# Fitting an antibody Fv to Pantoea DNA polymerase V

The antibody covered a mixed surface of DNA polymerase V from Pantoea: charged and hydrophobic side chains on helices and strands, a central loop, and a C-terminal tail of mostly small residues. All structures and binding outcomes described here were computed, and none was measured experimentally.

Target, possibly a single domain: MLRECEKEVAFRNAIRRDAKGRCTVMTVDFVQELAKLNWHFTLKEANRWVEIYICTFRDVSTKEGEERTFQVFSPSGSV

Starting Fv: VH: EVQLVQSGAEVKKPGESLKISCKASGYNLTGILIGWVRQMPGKGLEWMGIINLDYSYTRYSPSFQGQVTISADKSISTAYLQWSSLKASDTAMYYCARSSKREEDTEYWGQGTLVTVSS VL: DIQMTQSPSSLSASVGDRVTITCQASQDGLGTYNWYQQKPGKAPKLLIYDADELQTGVPSRFSGSGSGTDFTLTISSLQPEDIATYYCQQVTVFPTATFGQGTKVEIK

In silico complex, binder last:
Amino acid sequence: MLRECEKEVAFRNAIRRDAKGRCTVMTVDFVQELAKLNWHFTLKEANRWVEIYICTFRDVSTKEGEERTFQVFSPSGSV
Amino acid sequence: EVQLVQSGAEVKKPGESLKISCKASGYNLTGILIGWVRQMPGKGLEWMGIINLDYSYTRYSPSFQGQVTISADKSISTAYLQWSSLKASDTAMYYCARSSKREEDTEYWGQGTLVTVSS
Amino acid sequence: DIQMTQSPSSLSASVGDRVTITCQASQDGLGTYNWYQQKPGKAPKLLIYDADELQTGVPSRFSGSGSGTDFTLTISSLQPEDIATYYCQQVTVFPTATFGQGTKVEIK
Repeated sequence: MLRECEKEVAFRNAIRRDAKGRCTVMTVDFVQELAKLNWHFTLKEANRWVEIYICTFRDVSTKEGEERTFQVFSPSGSV
Repeated sequence: EVQLVQSGAEVKKPGESLKISCKASGYNLTGILIGWVRQMPGKGLEWMGIINLDYSYTRYSPSFQGQVTISADKSISTAYLQWSSLKASDTAMYYCARSSKREEDTEYWGQGTLVTVSS
Repeated sequence: DIQMTQSPSSLSASVGDRVTITCQASQDGLGTYNWYQQKPGKAPKLLIYDADELQTGVPSRFSGSGSGTDFTLTISSLQPEDIATYYCQQVTVFPTATFGQGTKVEIK
């Protein structure tokens, strides 16, 4: 299995659904899931990974800092 | 307002190479994503893949992985779709479309590029 | 790979009719679902995103619903300008996208 597949598995395992069923990931949860797979990311490294590779999620955080919240938002076929 | 302008129609023979383009212009092009969609004559829409212009990160549909190359030149806000050796079955309309991670998505589509590969 | 199956493949209805198109995904890709309209010779146009959100400028007679792997586009009162082919789409979390095969809508 490719190393990027393990990070995608961790991201999938960190997904929670909000009250409207929208997929949401908190970076603290993603770091914890990565650690379960022996990937030891800082919050900064995890946030950067999401920004680069998870094109369908946007940052919806309400507070400043590295503990981010990302939520699915990509409605079009161009993704 | 964002616009996507695609290169003109192409008439090619099997075995020839081809590179078609999709140029984005307009306000706030940071963070844009360009996807490619194929539509064969009389057929439905097929998603081919996407490129993130900021990072040159590309992801392909499994059906198109290894069949085409998606690339970009960020300095001119242009994405490309490329074949090394065209087949008659590549005859289709090719659309590019844009979205962004940074705001409520406003979908923009190019006008389409008709590619005809005569057998 | 995720497969998207639309029903029906085509339909013919009268002006004013309620039209329902369904879409079933073979897997939940943990992303979002969209609906597109395409008229002949034109690029597709986004109607519904995130399963049930109406895109700006789209008439309110269009609506979307569903969850999991089963999704529906409804046109509450079909109009002559709604003659088109309609496509559902799933966009997965990593991202890949898949279109349904399309539903051609005609007026009787």

Residues are numbered sequentially along each chain, not by an antibody scheme. Binder residues are called heavy or light. Each design was built on and compared with the reference, the best design up to that point, beginning with the starting Fv.

## Around the target's central loop and tail

In silico, heavy I50D + heavy K101R + light Q89A left affinity about the same. Heavy D50 gave up the isoleucine's packing on target V79, and light A89 lost the hydrogen bond to the backbone of target G77. Heavy R101 kept the lysine's bonds to the backbone of target E51 and I54, but not its salt bridge with E51. New contacts elsewhere, including light T96 against target T56, may have compensated. The reference was kept.

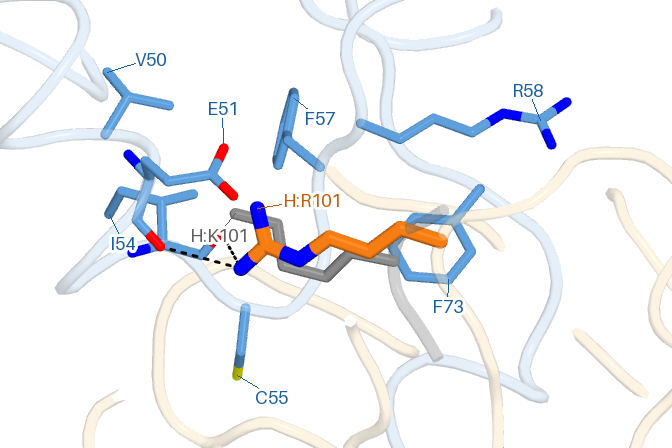
Heavy K101R near target E51, I54 and C55, with the old side chain gray, the new one orange and target residues blue. Dashes in these pictures mark polar contacts in a single prediction; only those that persist from model to model count as bonds in the text.

The predicted binding of heavy E107D + light F94L paralleled that of the reference, which stayed in place. The shorter acid at heavy 107 still lay against target S76. Light F94 had covered target E8, F11, R12 and I54, whereas leucine only grazed E8, Y53 and I54, so the broad aromatic contact seemed dispensable.

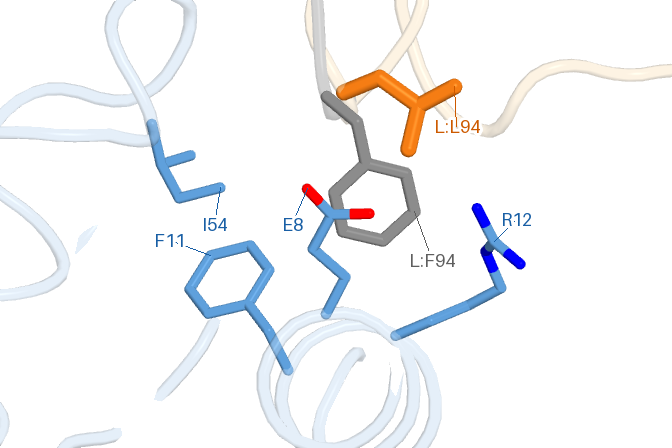
Light F94L with target E8, F11, R12 and I54.

## Heavy CDR2 and CDR3

With heavy Y55L + heavy Y57F, modelled binding stayed put, and neither change was adopted. Heavy 55 still rested on target I52, and heavy 57 on target Y53. Hydrophobic contact apparently sufficed here without either tyrosine hydroxyl.

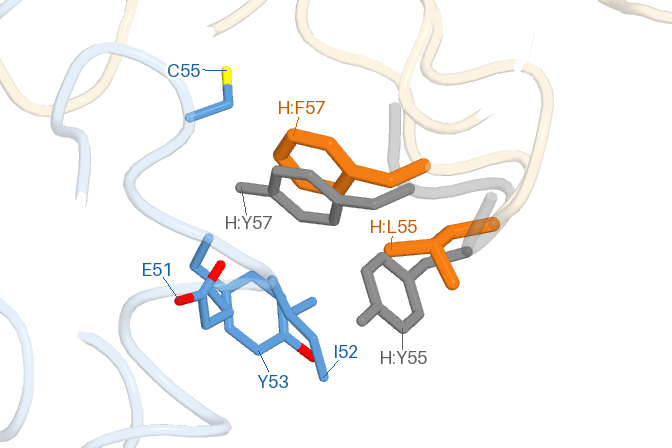
Heavy Y55L and Y57F beside target E51, I52, Y53 and C55.

Introduced into the reference, heavy Y57G + heavy S99K produced a predicted loss in binding and were discarded. The complex could not be modelled reliably. Glycine removed the ring that had met target Y53, while lysine put a long, charged chain where serine had skimmed target S76, S78 and V79. Either could have been responsible.

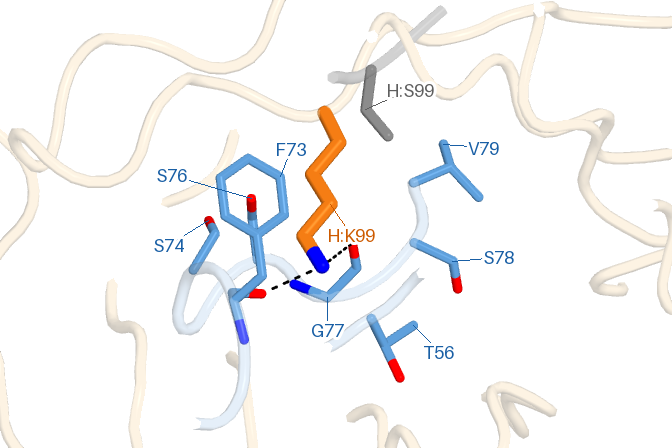
Heavy S99K near target S76, G77, S78 and V79.

Heavy Y57F + heavy E104Q appeared to have no effect on computed binding, so the reference stood. Phenylalanine again preserved the contact with target Y53. Heavy E104 had no stable partner, and glutamine only brushed target S74. Elsewhere, light E53 lost its salt bridge with target K20 at no evident cost.

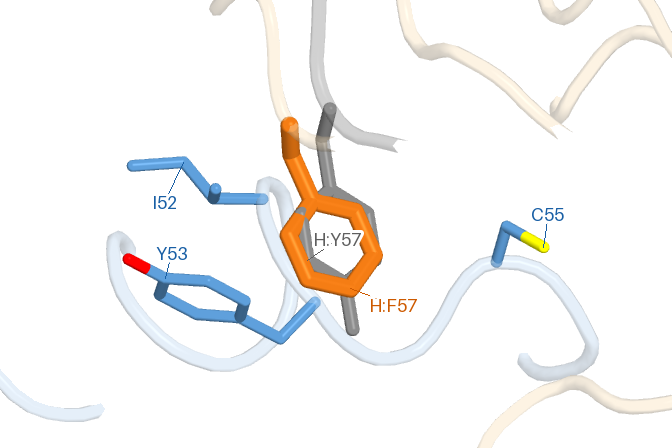
Heavy Y57F with target I52, Y53 and C55.

## Light CDR1 and the heavy-chain loops

Light D28S + light L30R was predicted to be unfavorable for binding and was dropped. Light D28 had paired with target R17, and light L30 had lain against target R12 and I15. No dependable pose emerged, but removing an acid and adding a base beside two target arginines plausibly turned attraction into repulsion.

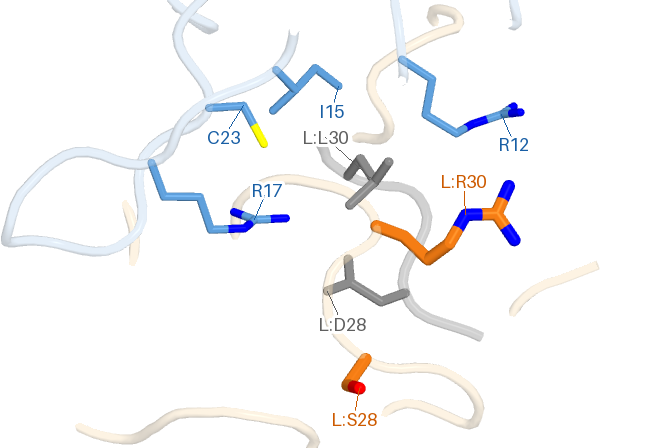
Light D28S and L30R near target R12, I15 and R17.

In silico, heavy G35S + heavy S100M did not appreciably alter affinity and was not retained. Heavy 35 traded a faint contact with target S78 for one with V79. Methionine at heavy 100 reached target C55 and P75 as well as F73, but met them all only lightly.

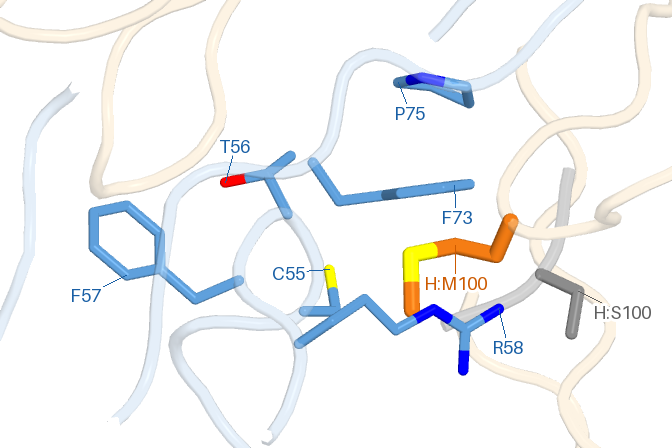
Heavy S100M among target C55, F73 and P75.

The heavy R59F + heavy A97N + light D28F variant underperformed the reference in predicted binding and was set aside. The phenylalanines removed the charges that had paired heavy R59 with target E8 and light D28 with target R17. Asparagine enlarged a residue that had sat against target S78. The lost salt bridges were a plausible cause, but the pose was too uncertain to tell.

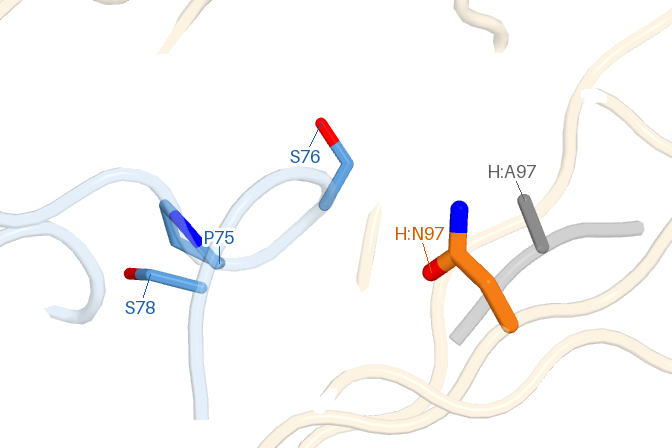
Heavy A97N near target P75, S76 and S78.

With heavy A97Q + light L30Y, computed binding held steady, leaving the reference unchanged. Heavy Q97 lost the packing on target S78 and only skimmed S76, suggesting that alanine was not essential there. Light Y30 kept the leucine's contacts with target R12 and I15 and extended to C23, so this site had room for an uncharged ring.

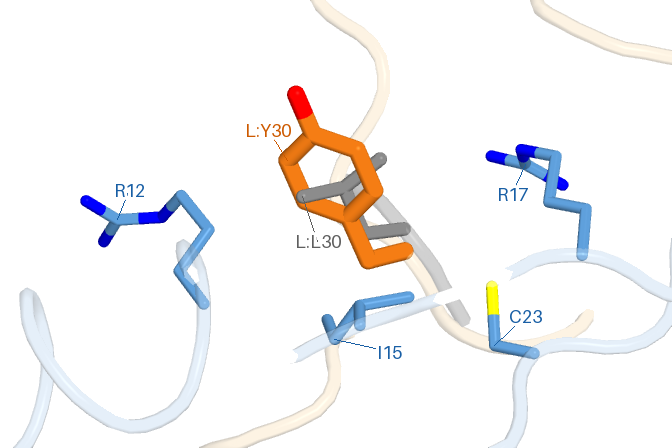
Light L30Y with target R12, I15, R17 and C23.

## The CDR3 loops and their neighbors

Introduced together, heavy L33I + heavy S100N + light F94L produced a predicted gain in binding and became the reference. Heavy 33 still packed on target C55, and heavy 100 still grazed target F73. Light L94 again made less contact than phenylalanine, and a backbone bond to target T56 passed from light V93 to light T92. Light F94L had brought no gain alongside heavy E107D, which hinted at a role for the heavy-chain changes, but the contacts did not explain the improvement.

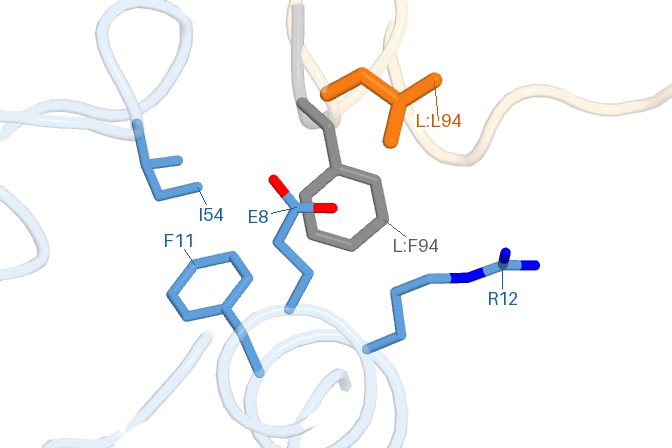
Light F94L beside target E8, F11, R12 and I54.

Heavy R98H + light A97M appeared to impair modelled binding and was rejected. Heavy R98 had formed a hydrogen bond to target S76 through its own backbone, whereas histidine made only glancing contact with S76 and G77. Light A97 had just reached target V79, and methionine instead pressed on P75. Either change may have disturbed the seating of the tail.

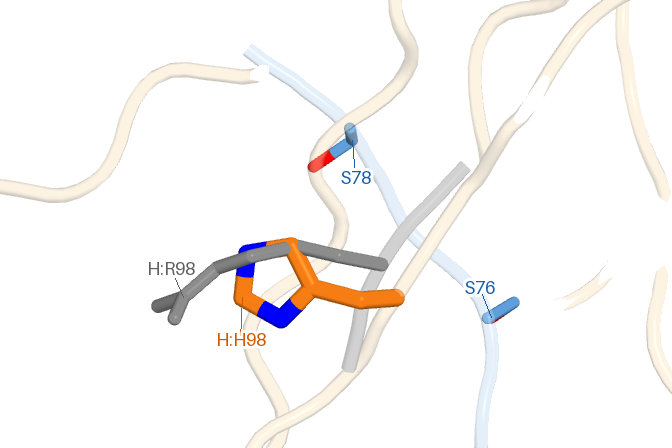
Heavy R98H with target S76 and S78.

Heavy R102Y was predicted to be favorable for binding and was carried forward. This single change earned the credit, yet neither side chain held a stable contact with the target. An indirect effect on loop shape or local charge was possible.

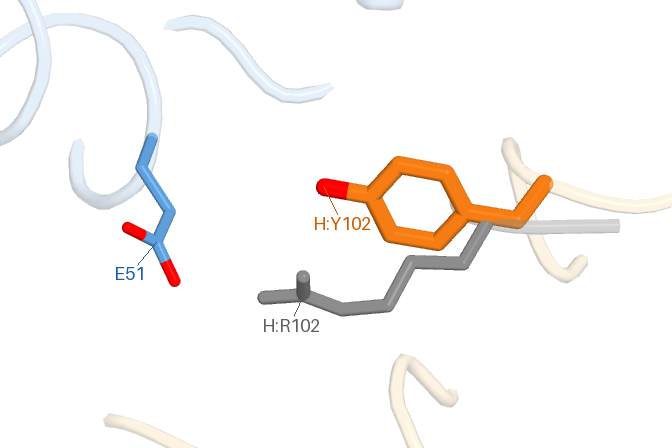
Heavy R102Y and target E51.

In silico, heavy E104P + light P95N raised affinity, giving a new reference. In the preceding model, heavy E104 had formed a salt bridge with target R58 and packed on F73; proline kept only the packing and may have stiffened the loop. Light P95 had lain against target C55, T56 and V79. Asparagine instead packed on I54 and C55 and hydrogen-bonded to the backbone of Y53 and C55, a good use of its amide. Heavy K101 also gained a bond to the backbone of target V50. Neither change was tested alone.

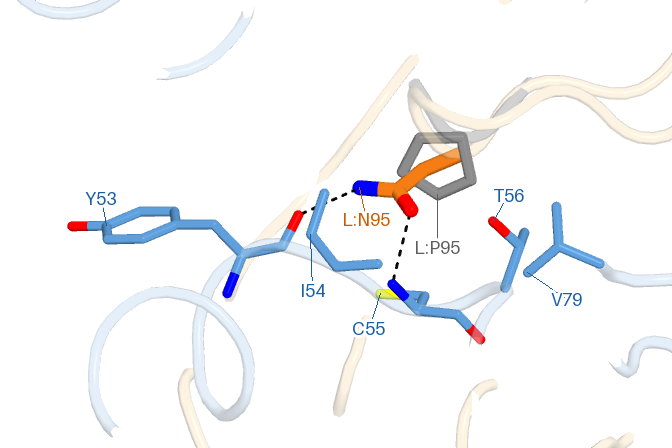
Light P95N with target Y53, I54, C55, T56 and V79.

The heavy Y102W + light Q89L variant fell far below the reference in predicted binding and was abandoned. Tryptophan lost the tyrosine's faint contact with target E51, and leucine could not make the glutamine's bond to the backbone of target G77. The pose shifted, and heavy W47 and I50 lost contacts with the tip of the tail. Light Q89A had earlier lost the same bond without net harm, so the leucine's greasy bulk or the tryptophan may have mattered more than the bond itself.

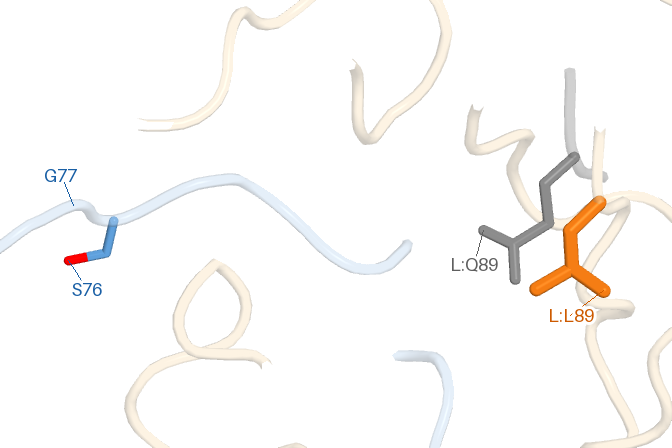
Light Q89L beside target S76 and G77.

With heavy E107D + light L94M, modelled binding went up, and both changes were kept. Flexible methionine held the leucine's contact with target E8 and added packing on I54. Heavy 107 remained loosely against the tail, while hydrogen bonding to target S78 passed from heavy S99 to heavy G35. Heavy E107D had been part of a neutral pair earlier, which pointed toward the methionine without isolating it.

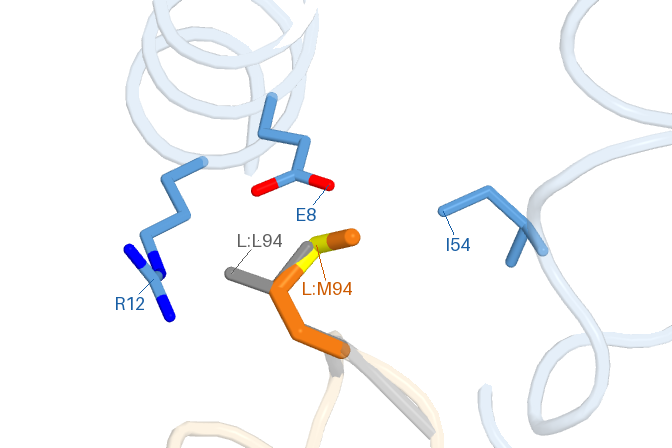
Light L94M with target E8, R12 and I54.

## The assembled interface

The best design carried heavy L33I + S100N + R102Y + E104P + E107D and light F94M + P95N. Its predicted binding was far better than that of the starting Fv, and its interface was modelled with confidence.

Final Fv: VH: EVQLVQSGAEVKKPGESLKISCKASGYNLTGIIIGWVRQMPGKGLEWMGIINLDYSYTRYSPSFQGQVTISADKSISTAYLQWSSLKASDTAMYYCARSNKYEPDTDYWGQGTLVTVSS VL: DIQMTQSPSSLSASVGDRVTITCQASQDGLGTYNWYQQKPGKAPKLLIYDADELQTGVPSRFSGSGSGTDFTLTISSLQPEDIATYYCQQVTVMNTATFGQGTKVEIK

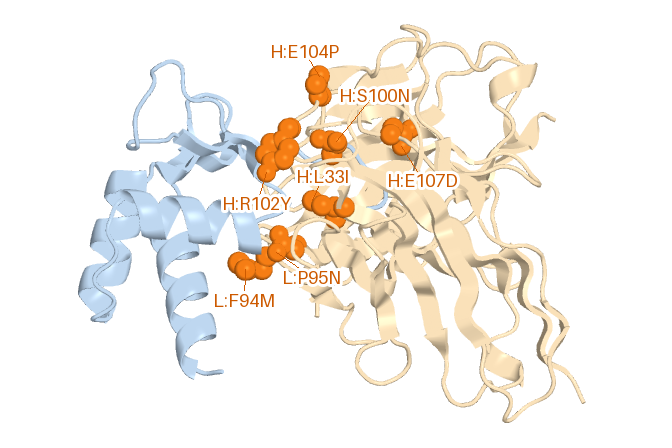
The whole final complex, with the target pale blue, the binder pale orange and side chains that differ from the start as orange spheres.

## What the target wants from a binder

The predictions favored a snug groove for the target's tail, S74 to V79. Heavy W47 and light N34, Y36 and Q89 offered hydrogen bonds to its backbone, while heavy I50 and light L46, Y49 and V91 supplied hydrophobic walls. Designs with a larger side chain at heavy 99 or light 97, histidine at heavy 98, or leucine at light 89 fared worse, though always in combination with another change.

Along target V50 to T56, the models favored backbone hydrogen bonds from heavy K101 and light N95, flanked by a hydrophobic residue at heavy 33 and 55 and a ring at heavy 57. The best design also had methionine at light 94, reaching target E8 and I54, and proline at heavy 104. Tyrosine at heavy 102 was the only change shown to improve predicted binding on its own.

At the rim, the predictions favored complementary charges, with light D28 facing target R17 and heavy R59 facing target E8, and an uncharged, hydrophobic side chain at light 30. They argued for avoiding combinations that stripped these salt bridges, added positive charge beside the target's arginines, or crowded its tail.